The target is a hemagglutinin from bacteria; the stretch modelled here may be only one domain of it.

Target sequence: MYQFFELEFGKSLKKKSAKTKIQYDGQSIYKVANKTDNPHLKKGDGYYLDALHGDHIEVINKRGNVKAVLNLDGTLNEKKTEEALKQGRKVKGWK

Starting binder sequence: MSLEELINEAFKRIKNKESKKDLIKIASLVSKIIKKMEGSKKDILTLKMLLQDLRYDIEDFDEEMYKQDLKFIKETLKRYSKKLNQ

Structure prediction before any mutation:
């Protein structure tokens, strides 16, 4: 996670985020605490770094459903997003 | 209705929304637009996600959030429309 926050997109997103006590697959979930200009990162969404390779983030909506997978530059990863939507991936306990 | 007509109707309804019923009609219209869209997979996926967010925010009647959803929906439809006219 710290390496992501050193990248241009990650730095900007961190300033609008709050770390939560909730984890998914060993990764801390961060909450978007302020509005962003990215349609995939709304206030109240959560995000976490991929545990396997750390090369993308998964975004969860206020119901805990994964709604988008973003590359580390903030662009939509279309293929991984479609896969996550098909799997119906959900983070339990997300508020 | 054609895709262009549906998009123009969406812009009109977003501008004139007054009630939860109006918001539900906008969500239905966006769903119809998505079914007719071709090409830009990114815009299609973006609208699908925004539609789901909009439906949750309508259910909660969370004005700050559904206004943000509609803003992004409008911006995405504008961007897609420009591609259609090229």
């Amino acid at each position: 996670m710290y390496q992501f926050f050193e990248l241009e997109f990650g730095k900007s997103l961190k300033k609008k985020s709050a770390k939560t006590k909730i984890q998914y697959d060993g990764q801390s979930i961060y909450k978007v605490a302020n509005k962003t200009d990215n349609p995939h990162l709304k206030k109240g969404d959560g995000y976490y770094l991929d545990a396997l390779h750390g090369d993308h983030i998964e975004v969860i909506n206020k119901r805990g459903n994964v709604k988008a997978v973003l590359n580390l530059d903030g662009t939509l990863n279309e293929k991984k997003t479609e896969e996550a939507l098909k799997q119906g991936r959900k983070v339990k306990g997300w508020k | 209705m054609s895709l262009e007509e549906l998009i123009n109707e969406a812009f009109k309804r977003i501008k004139n929304k007054e009630s939860k019923k109006d918001l539900i009609k906008i969500a239905s219209l966006v769903s119809k637009i998505i079914k007719k869209m071709e090409g830009s997979k990114k815009d299609i996926l973006t609208l699908k996600m925004l539609l789901q967010d909009l439906r949750y925010d309508i259910e909660d009647f969370d004005e700050e959030m559904y206004k943000q959803d509609l803003k992004f929906i409008k911006e995405t439809l504008k961007r897609y429309s420009k591609k259609l006219n090229q």

Every structure and every outcome described below is a prediction model's view of the interface, not a laboratory measurement.

The first mutant carries Met49→Phe. Met49 sits on the binder's third helix, where its flexible side chain packs against His40, Lys67 and Ala68 of the target. With phenylalanine in its place, computed binding goes down, and the starting design remains the incumbent. The new ring has no confidently predicted position, so the three methionine contacts have no dependable replacement. A likely reason is size and shape: a rigid aromatic ring seems harder to accommodate here than a slim, flexible chain.

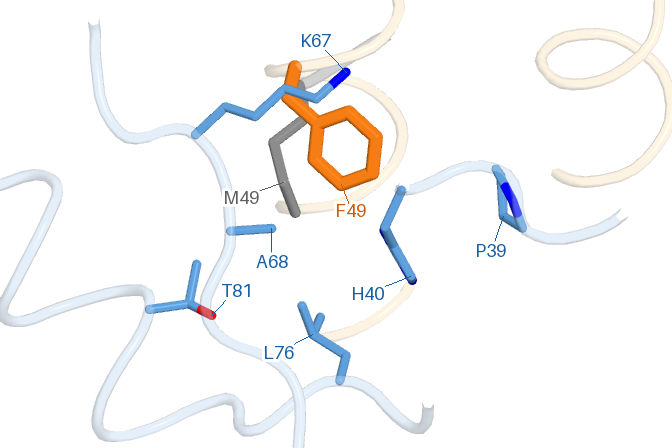
Binder Met49→Phe, with the old side chain in gray, the new one in orange and target residues Pro39, His40, Lys67, Ala68, Leu76 and Thr81 in blue. In every panel, a dashed line is a polar contact in that particular model; a bond that most other predictions lack is treated as absent in the text.

The next mutant combines two neighbouring substitutions on the third helix, Lys48→Met/Met49→Gly. Lys48 has no steady contact with the target, while Met49 makes the packing contacts just described. The modelled interaction gets much stronger, and this double mutant becomes the incumbent. Met48 now packs against the target's Leu85, and Gly49 has only a marginal contact with Lys67. Nearby, binder Asp53 gains packing on Lys67, while binder Lys41 loses its packing on Glu82. Pairing a hydrophobic side chain with Leu85 probably helps, but the two substitutions came together, so their shares can't be separated.

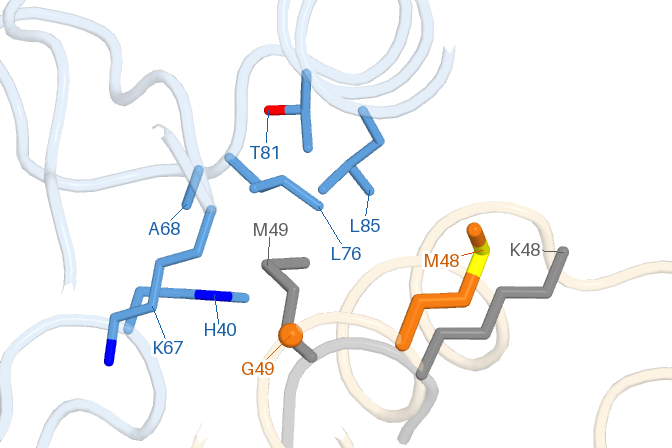
Binder Lys48→Met/Met49→Gly, shown with target residues His40, Lys67, Ala68, Leu76, Thr81 and Leu85.

Lys41→Arg comes next, also on the third helix. In the incumbent, Lys41 packs against Glu78 of the target and forms a salt bridge with Glu82. Computed binding is essentially unchanged, so the incumbent keeps lysine. Arg41 retains the salt bridge with Glu82 but loses the packing on Glu78. Both side chains are positively charged, which plausibly explains why the exchange matters so little.

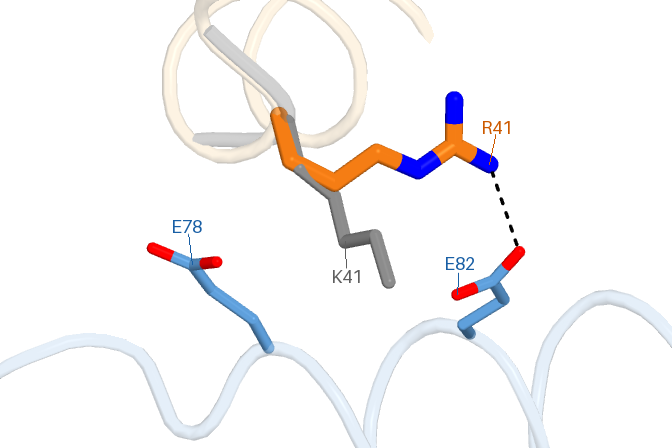
Binder Lys41→Arg, shown with target residues Glu78 and Glu82.

Further along the same helix, Tyr56→Leu replaces an aromatic residue that packs on the target's Asn61 and Arg63 and hydrogen-bonds to Asn65. Computed binding goes up, and Leu56 is carried forward. Leucine gives up the hydrogen bond but keeps the packing on Asn61 and Arg63 and adds Lys62. It seems that compact, nonpolar packing along these side chains is worth more in the model than the tyrosine's polar contact.

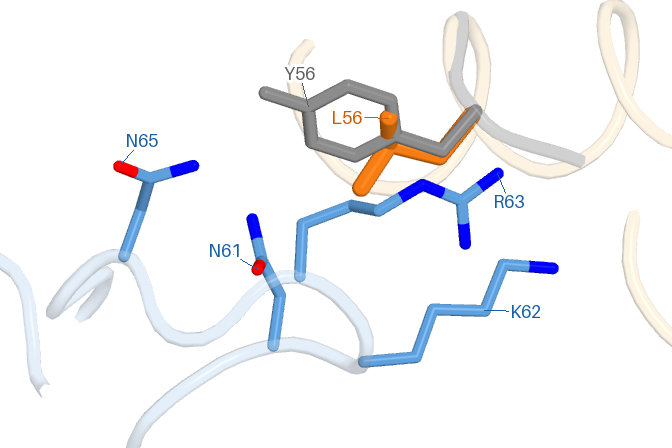
Binder Tyr56→Leu, shown with target residues Asn61, Lys62, Arg63 and Asn65.

Phe72→Met moves to the binder's fourth helix. Phe72 lies against a loop of the target, touching Asp37, Asn38 and Pro39. The modelled interaction gets much weaker, and the incumbent keeps phenylalanine. Met72 holds on to Pro39 alone, and binder Thr46 loses its own packing on that proline. Methionine is hydrophobic too, so greasiness alone doesn't seem to be enough; the broad aromatic ring probably covers this loop better.

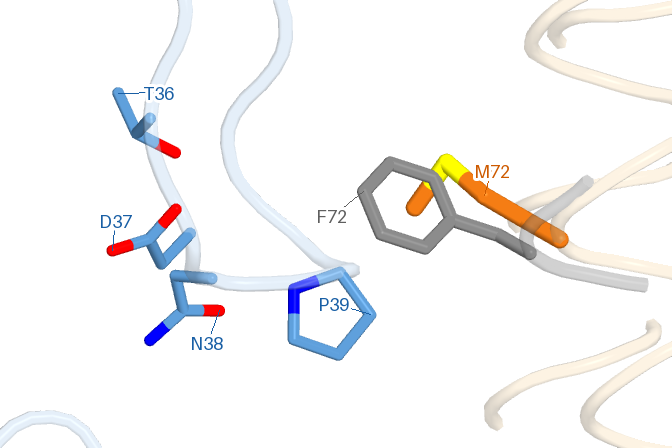
Binder Phe72→Met, shown with target residues Thr36, Asp37, Asn38 and Pro39.

Leu50→Trp/Asp53→Trp places two large aromatic residues on the third helix. Leu50 only grazes Pro39 of the target. Asp53 packs on Lys42 and Lys67 and forms a salt bridge with Lys67, though it also lies near the like-charged Asp45. Computed binding falls sharply, and neither substitution is kept. Neither tryptophan has a confidently predicted position. The loss of Asp53's negative charge beside lysines is a plausible contributor, but the pair doesn't show which substitution does the damage.

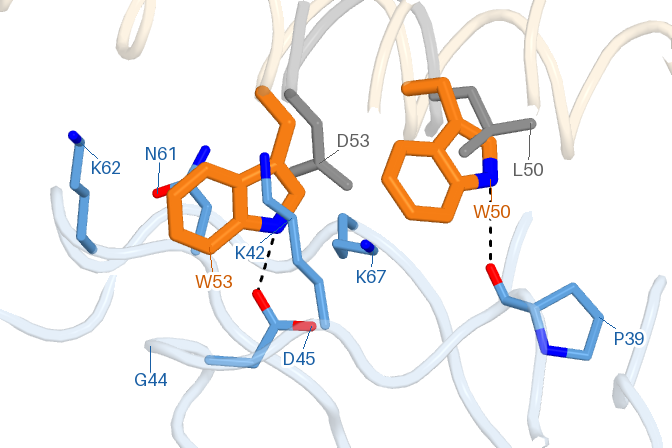
Binder Leu50→Trp/Asp53→Trp, shown with target residues Pro39, Lys42, Gly44, Asp45, Asn61, Lys62 and Lys67.

Phe61→Gly/Met65→Glu changes a loop residue and a fourth-helix residue. Phe61 makes no steady contact with the target. Met65 packs on Lys42 and Lys43, and its backbone hydrogen-bonds to Lys42. The modelled interaction gets stronger, and both substitutions enter the incumbent. Gly61 still touches nothing steadily. Glu65 keeps the backbone hydrogen bond and exchanges the methionine's packing for a salt bridge with Lys42. Binder Phe72 also gains packing on Lys42, while Asp53 loses its own. A negative charge beside lysines is a sensible source of the gain, although any contribution from Gly61 remains unknown.

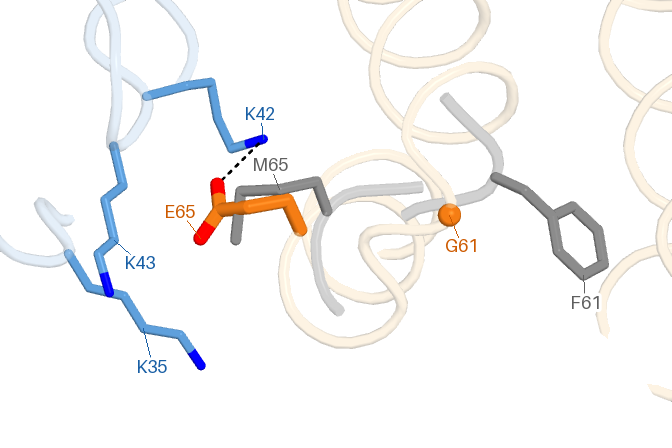
Binder Phe61→Gly/Met65→Glu, shown with target residues Lys35, Lys42 and Lys43.

Asp69→Asn tests another acidic residue of the fourth helix, one that forms a salt bridge with the target's Lys42. Computed binding goes down, and aspartate stays. Asn69 still packs on Lys42, but the salt bridge is gone, and neighbouring Gln68 shifts its packing from Lys42 to Lys35. The two side chains are nearly the same size, so the missing charge is the likeliest cause.

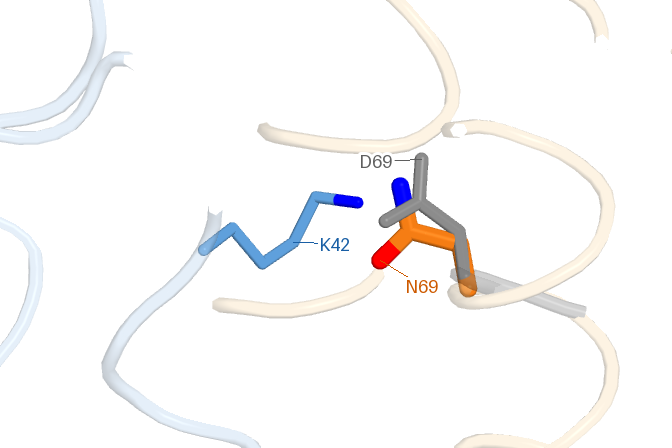
Binder Asp69→Asn, shown with target residue Lys42.

Glu64→Ala trims a fourth-helix side chain that packs on Lys35 of the target and pairs with it in a salt bridge. Computed binding hardly moves, and the incumbent stands. Ala64 has no steady contact with the target at all. The salt bridge at this position therefore appears to add little to the prediction.

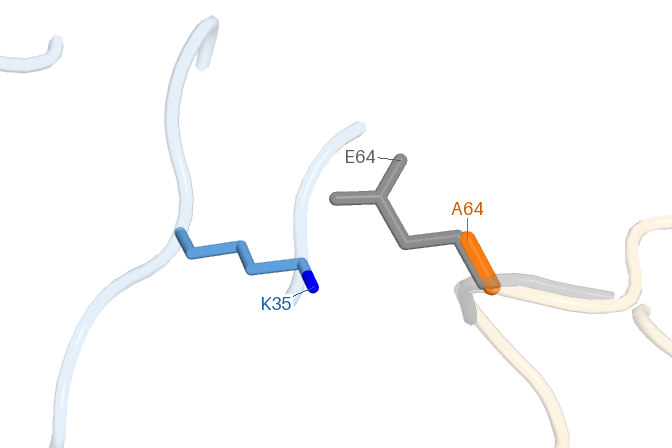
Binder Glu64→Ala, shown with target residue Lys35.

Leu45→Arg/Phe72→Asn alters both helices. Leu45 packs on the target's Leu76, Glu78, Thr81 and Glu82; Phe72 packs on Asp37, Pro39 and Lys42. The modelled interaction gets much weaker, and the incumbent is retained. Arg45 gains a salt bridge with Glu82 and still packs on Thr81 and Glu82, but it loses Leu76 and Glu78. Asn72 keeps only a slight contact with Pro39. Elsewhere, binder Lys41 loses its contacts with Glu82 and Thr46 its packing on Pro39, while Gln52 gains packing on Lys67 and Asp53 on Lys42. One added salt bridge apparently can't repay the lost hydrophobic packing, though the share of each substitution is unresolved.

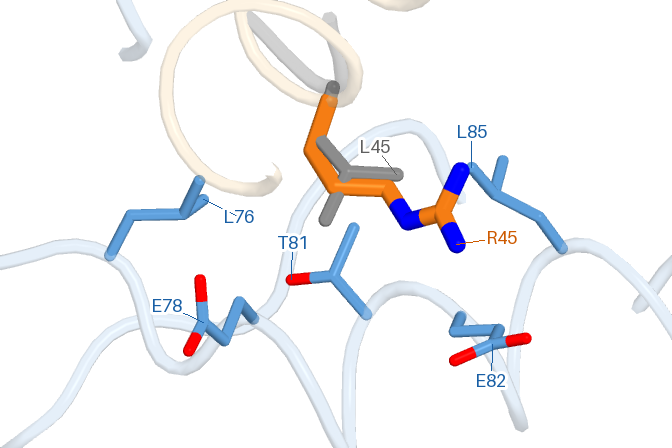
Binder Leu45→Arg, shown with target residues Leu76, Glu78, Thr81, Glu82 and Leu85.

Lys41→Arg/Asp57→Glu revisits position 41 alongside a second third-helix change. Lys41 packs on Glu78 and Glu82 and forms a salt bridge with Glu82; Asp57 bridges to both Lys42 and Lys62 of the target. Computed binding goes down, and neither substitution is kept. Arg41 keeps its salt bridge but not its packing, Glu57 keeps Lys42 but loses Lys62, and binder Gln68 no longer packs on Lys42. Because Lys41→Arg alone made little difference in an earlier incumbent, the longer acid at 57 is the likelier culprit, but not a proven one.

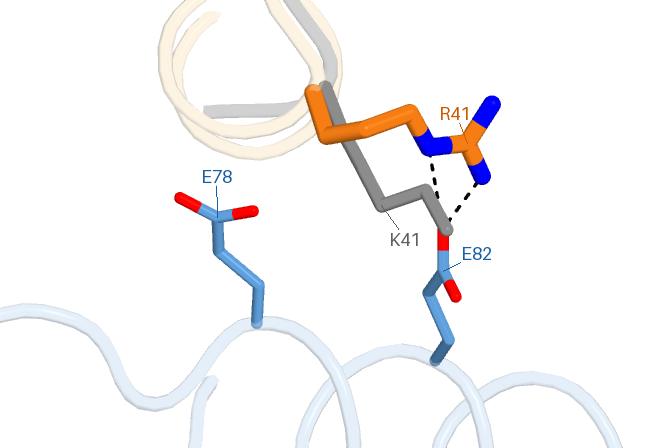
Binder Lys41→Arg, shown with target residues Glu78 and Glu82.

Asp57→Glu/Glu65→Tyr pairs the same change at 57 with one on the fourth helix. Asp57 bridges to Lys42 and Lys62, while Glu65 forms a salt bridge with Lys42 and a backbone hydrogen bond to it. Computed binding drops steeply, and the incumbent is unchanged. Glu57 now keeps Lys62 but loses Lys42. Tyr65 packs on Lys42 and hydrogen-bonds to Asp45, without the salt bridge or the backbone hydrogen bond. Binder Asp53 gains packing and a salt bridge with Lys42, Asp69 gains packing there, and Lys41 loses its packing on Glu82. Removing a negative charge beside Lys42 may contribute, but the two effects can't be disentangled.

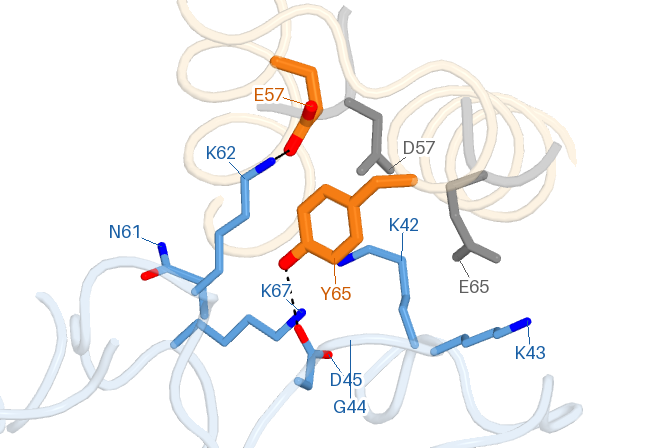
Binder Asp57→Glu/Glu65→Tyr, shown with target residues Lys42, Lys43, Gly44, Asp45, Asn61, Lys62 and Lys67.

Glu65→Arg reverses the charge at position 65, where glutamate has its salt bridge and backbone hydrogen bond with Lys42. The modelled interaction gets much weaker, and glutamate remains. Arg65 finds a salt bridge with Asp45 and a hydrogen bond to the backbone of Lys43, yet it sits close to Lys42, Lys62 and Lys67. Binder Leu56 loses its packing on Asn61 and Lys62, and Asp57 its salt bridge with Lys42, despite new contacts from Asp53 to Lys42 and from Asp60 to Lys62. Repulsion between like charges is the probable reason.

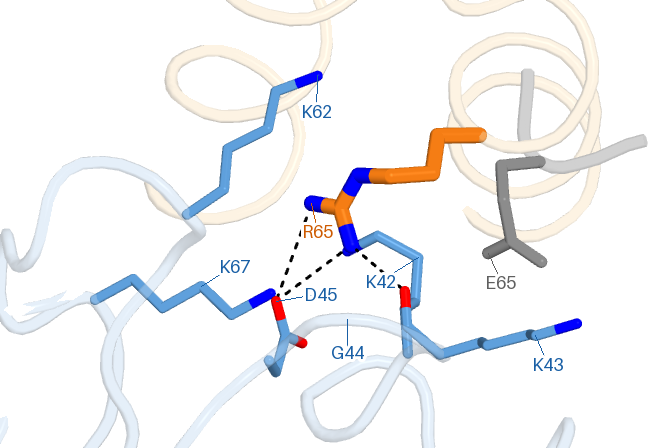
Binder Glu65→Arg, shown with target residues Lys42, Lys43, Gly44, Asp45, Lys62 and Lys67.

Glu64→Tyr returns to the residue that packs on and bridges to Lys35. Computed binding goes down, leaving the incumbent in place. Tyr64 has only a faint contact with Lys35. Alanine lost the same salt bridge at almost no cost, so the missing charge alone doesn't account for this result. Tyrosine's bulk may be to blame, but the contacts don't settle it.

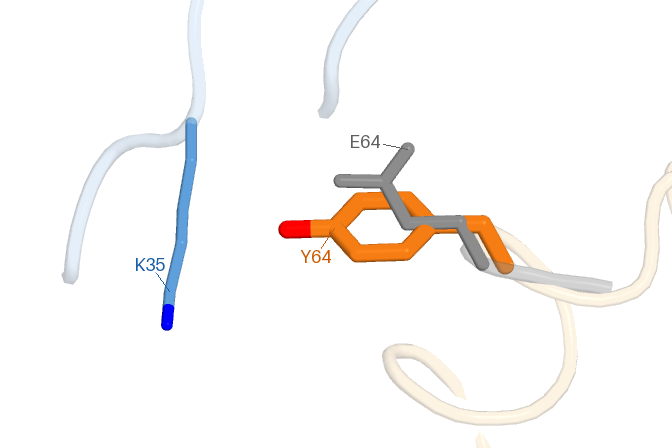
Binder Glu64→Tyr, shown with target residue Lys35.

Asp69→Arg puts a positive charge where aspartate bridges to Lys42. Computed binding goes down, and aspartate is kept. Arg69 packs on Lys42 but lies near the like-charged Lys67. Binder Leu50 gains packing on Pro39, and Asp53 and Glu65 gain packing on Lys42; in exchange, Thr46 loses Pro39, Asp57 its salt bridge with Lys62, and Glu64 its packing on Lys35. As with asparagine, losing the acid is the simplest explanation.

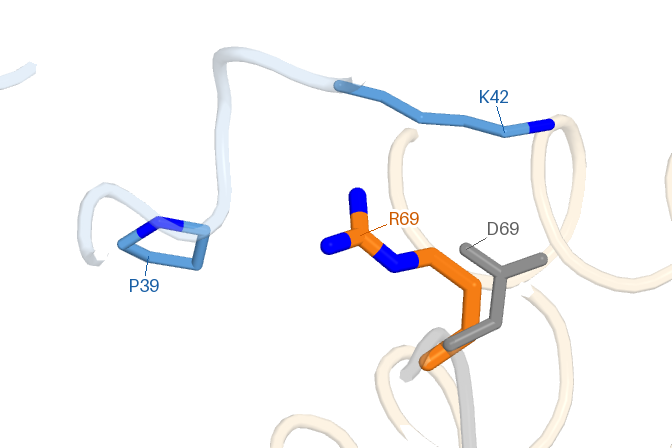
Binder Asp69→Arg, shown with target residues Pro39 and Lys42.

Glu59→Gln/Phe72→Gln neutralizes a third-helix acid that bridges to Arg63 and replaces the ring that packs on Asp37, Pro39 and Lys42. The modelled interaction gets weaker, and neither substitution is adopted. Gln59 just grazes Arg63, and Gln72 keeps only Pro39. Binder Asp53 gains packing on Lys42, while Gln68 loses it. Lost charge and lost aromatic packing could both contribute, in unknown proportion.

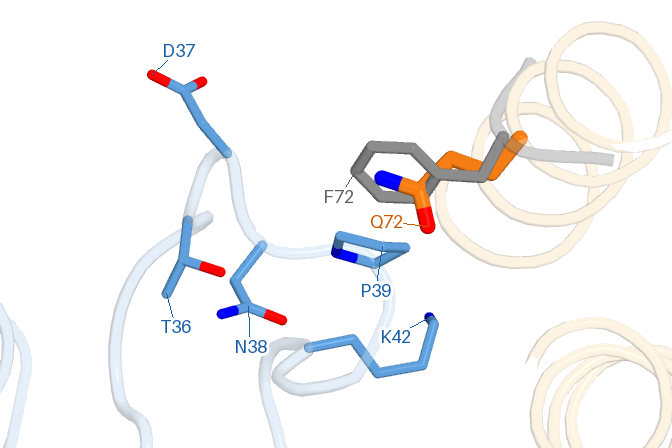
Binder Phe72→Gln, shown with target residues Thr36, Asp37, Asn38, Pro39 and Lys42.

Gln52→Met replaces a third-helix residue that hydrogen-bonds to Asn61 of the target. Computed binding is about the same, and glutamine stays in the incumbent. Met52 loses the hydrogen bond but packs on Lys67. One modest contact seems to stand in for the other.

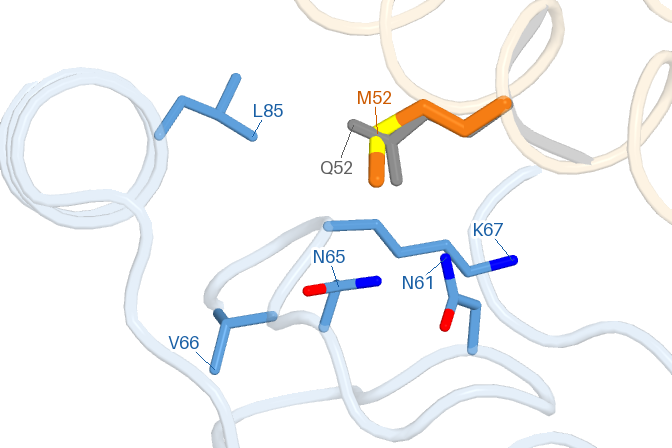
Binder Gln52→Met, shown with target residues Asn61, Asn65, Val66, Lys67 and Leu85.

The best design overall is therefore the mutant that introduced Gly61 and Glu65. Relative to the start it carries Lys48→Met, Met49→Gly, Tyr56→Leu, Phe61→Gly and Met65→Glu, and its computed binding is far stronger.

Final binder sequence: MSLEELINEAFKRIKNKESKKDLIKIASLVSKIIKKMEGSKKDILTLMGLLQDLRLDIEDGDEEEYKQDLKFIKETLKRYSKKLNQ

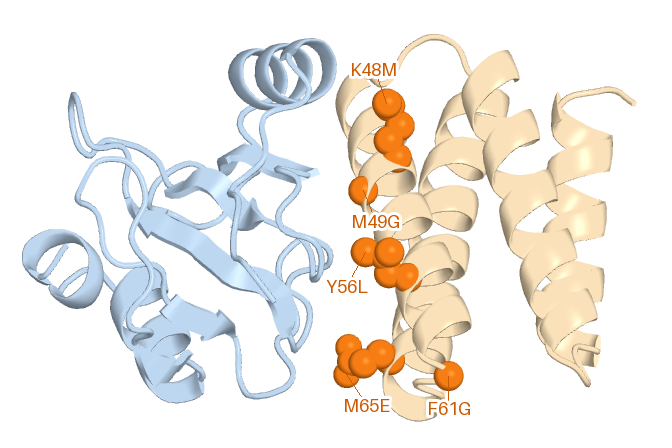
The whole final complex, with the target in pale blue, the binder in pale orange and the side chains that differ from the start as orange spheres.

What the predictions favor is a binder that matches a strongly basic surface with acids and covers the few nonpolar spots with well-shaped hydrophobic side chains. Facing the target's Lys42, Lys62, Arg63 and Lys67, the binder's Asp53, Asp57, Glu59, Asp60, Glu65 and Asp69 supply negative charge. The evidence is clearest at 69, where both asparagine and arginine weaken the modelled interaction, and at 65, where arginine does so severely. At 57, aspartate looks preferable to glutamate, but that change was only tried in company; Asp60 was never varied. Glu64 is more dispensable: alanine is tolerated there, tyrosine is not.

Among the hydrophobic positions, Phe72 should stay aromatic against the loop around Pro39, since even methionine costs a great deal. Leu56 suits the stretch from Asn61 to Arg63 better than tyrosine. Met48 against Leu85 and Leu45 against Leu76 look valuable, though both were tested only in combination. Lys41 answers the acidic Glu78 and Glu82, and arginine serves about as well. Position 52 accepts either glutamine or methionine.

The things to avoid are positive charge near the target's lysines, phenylalanine at 49, and polar replacements for Phe72, with the caution that those were never tried alone.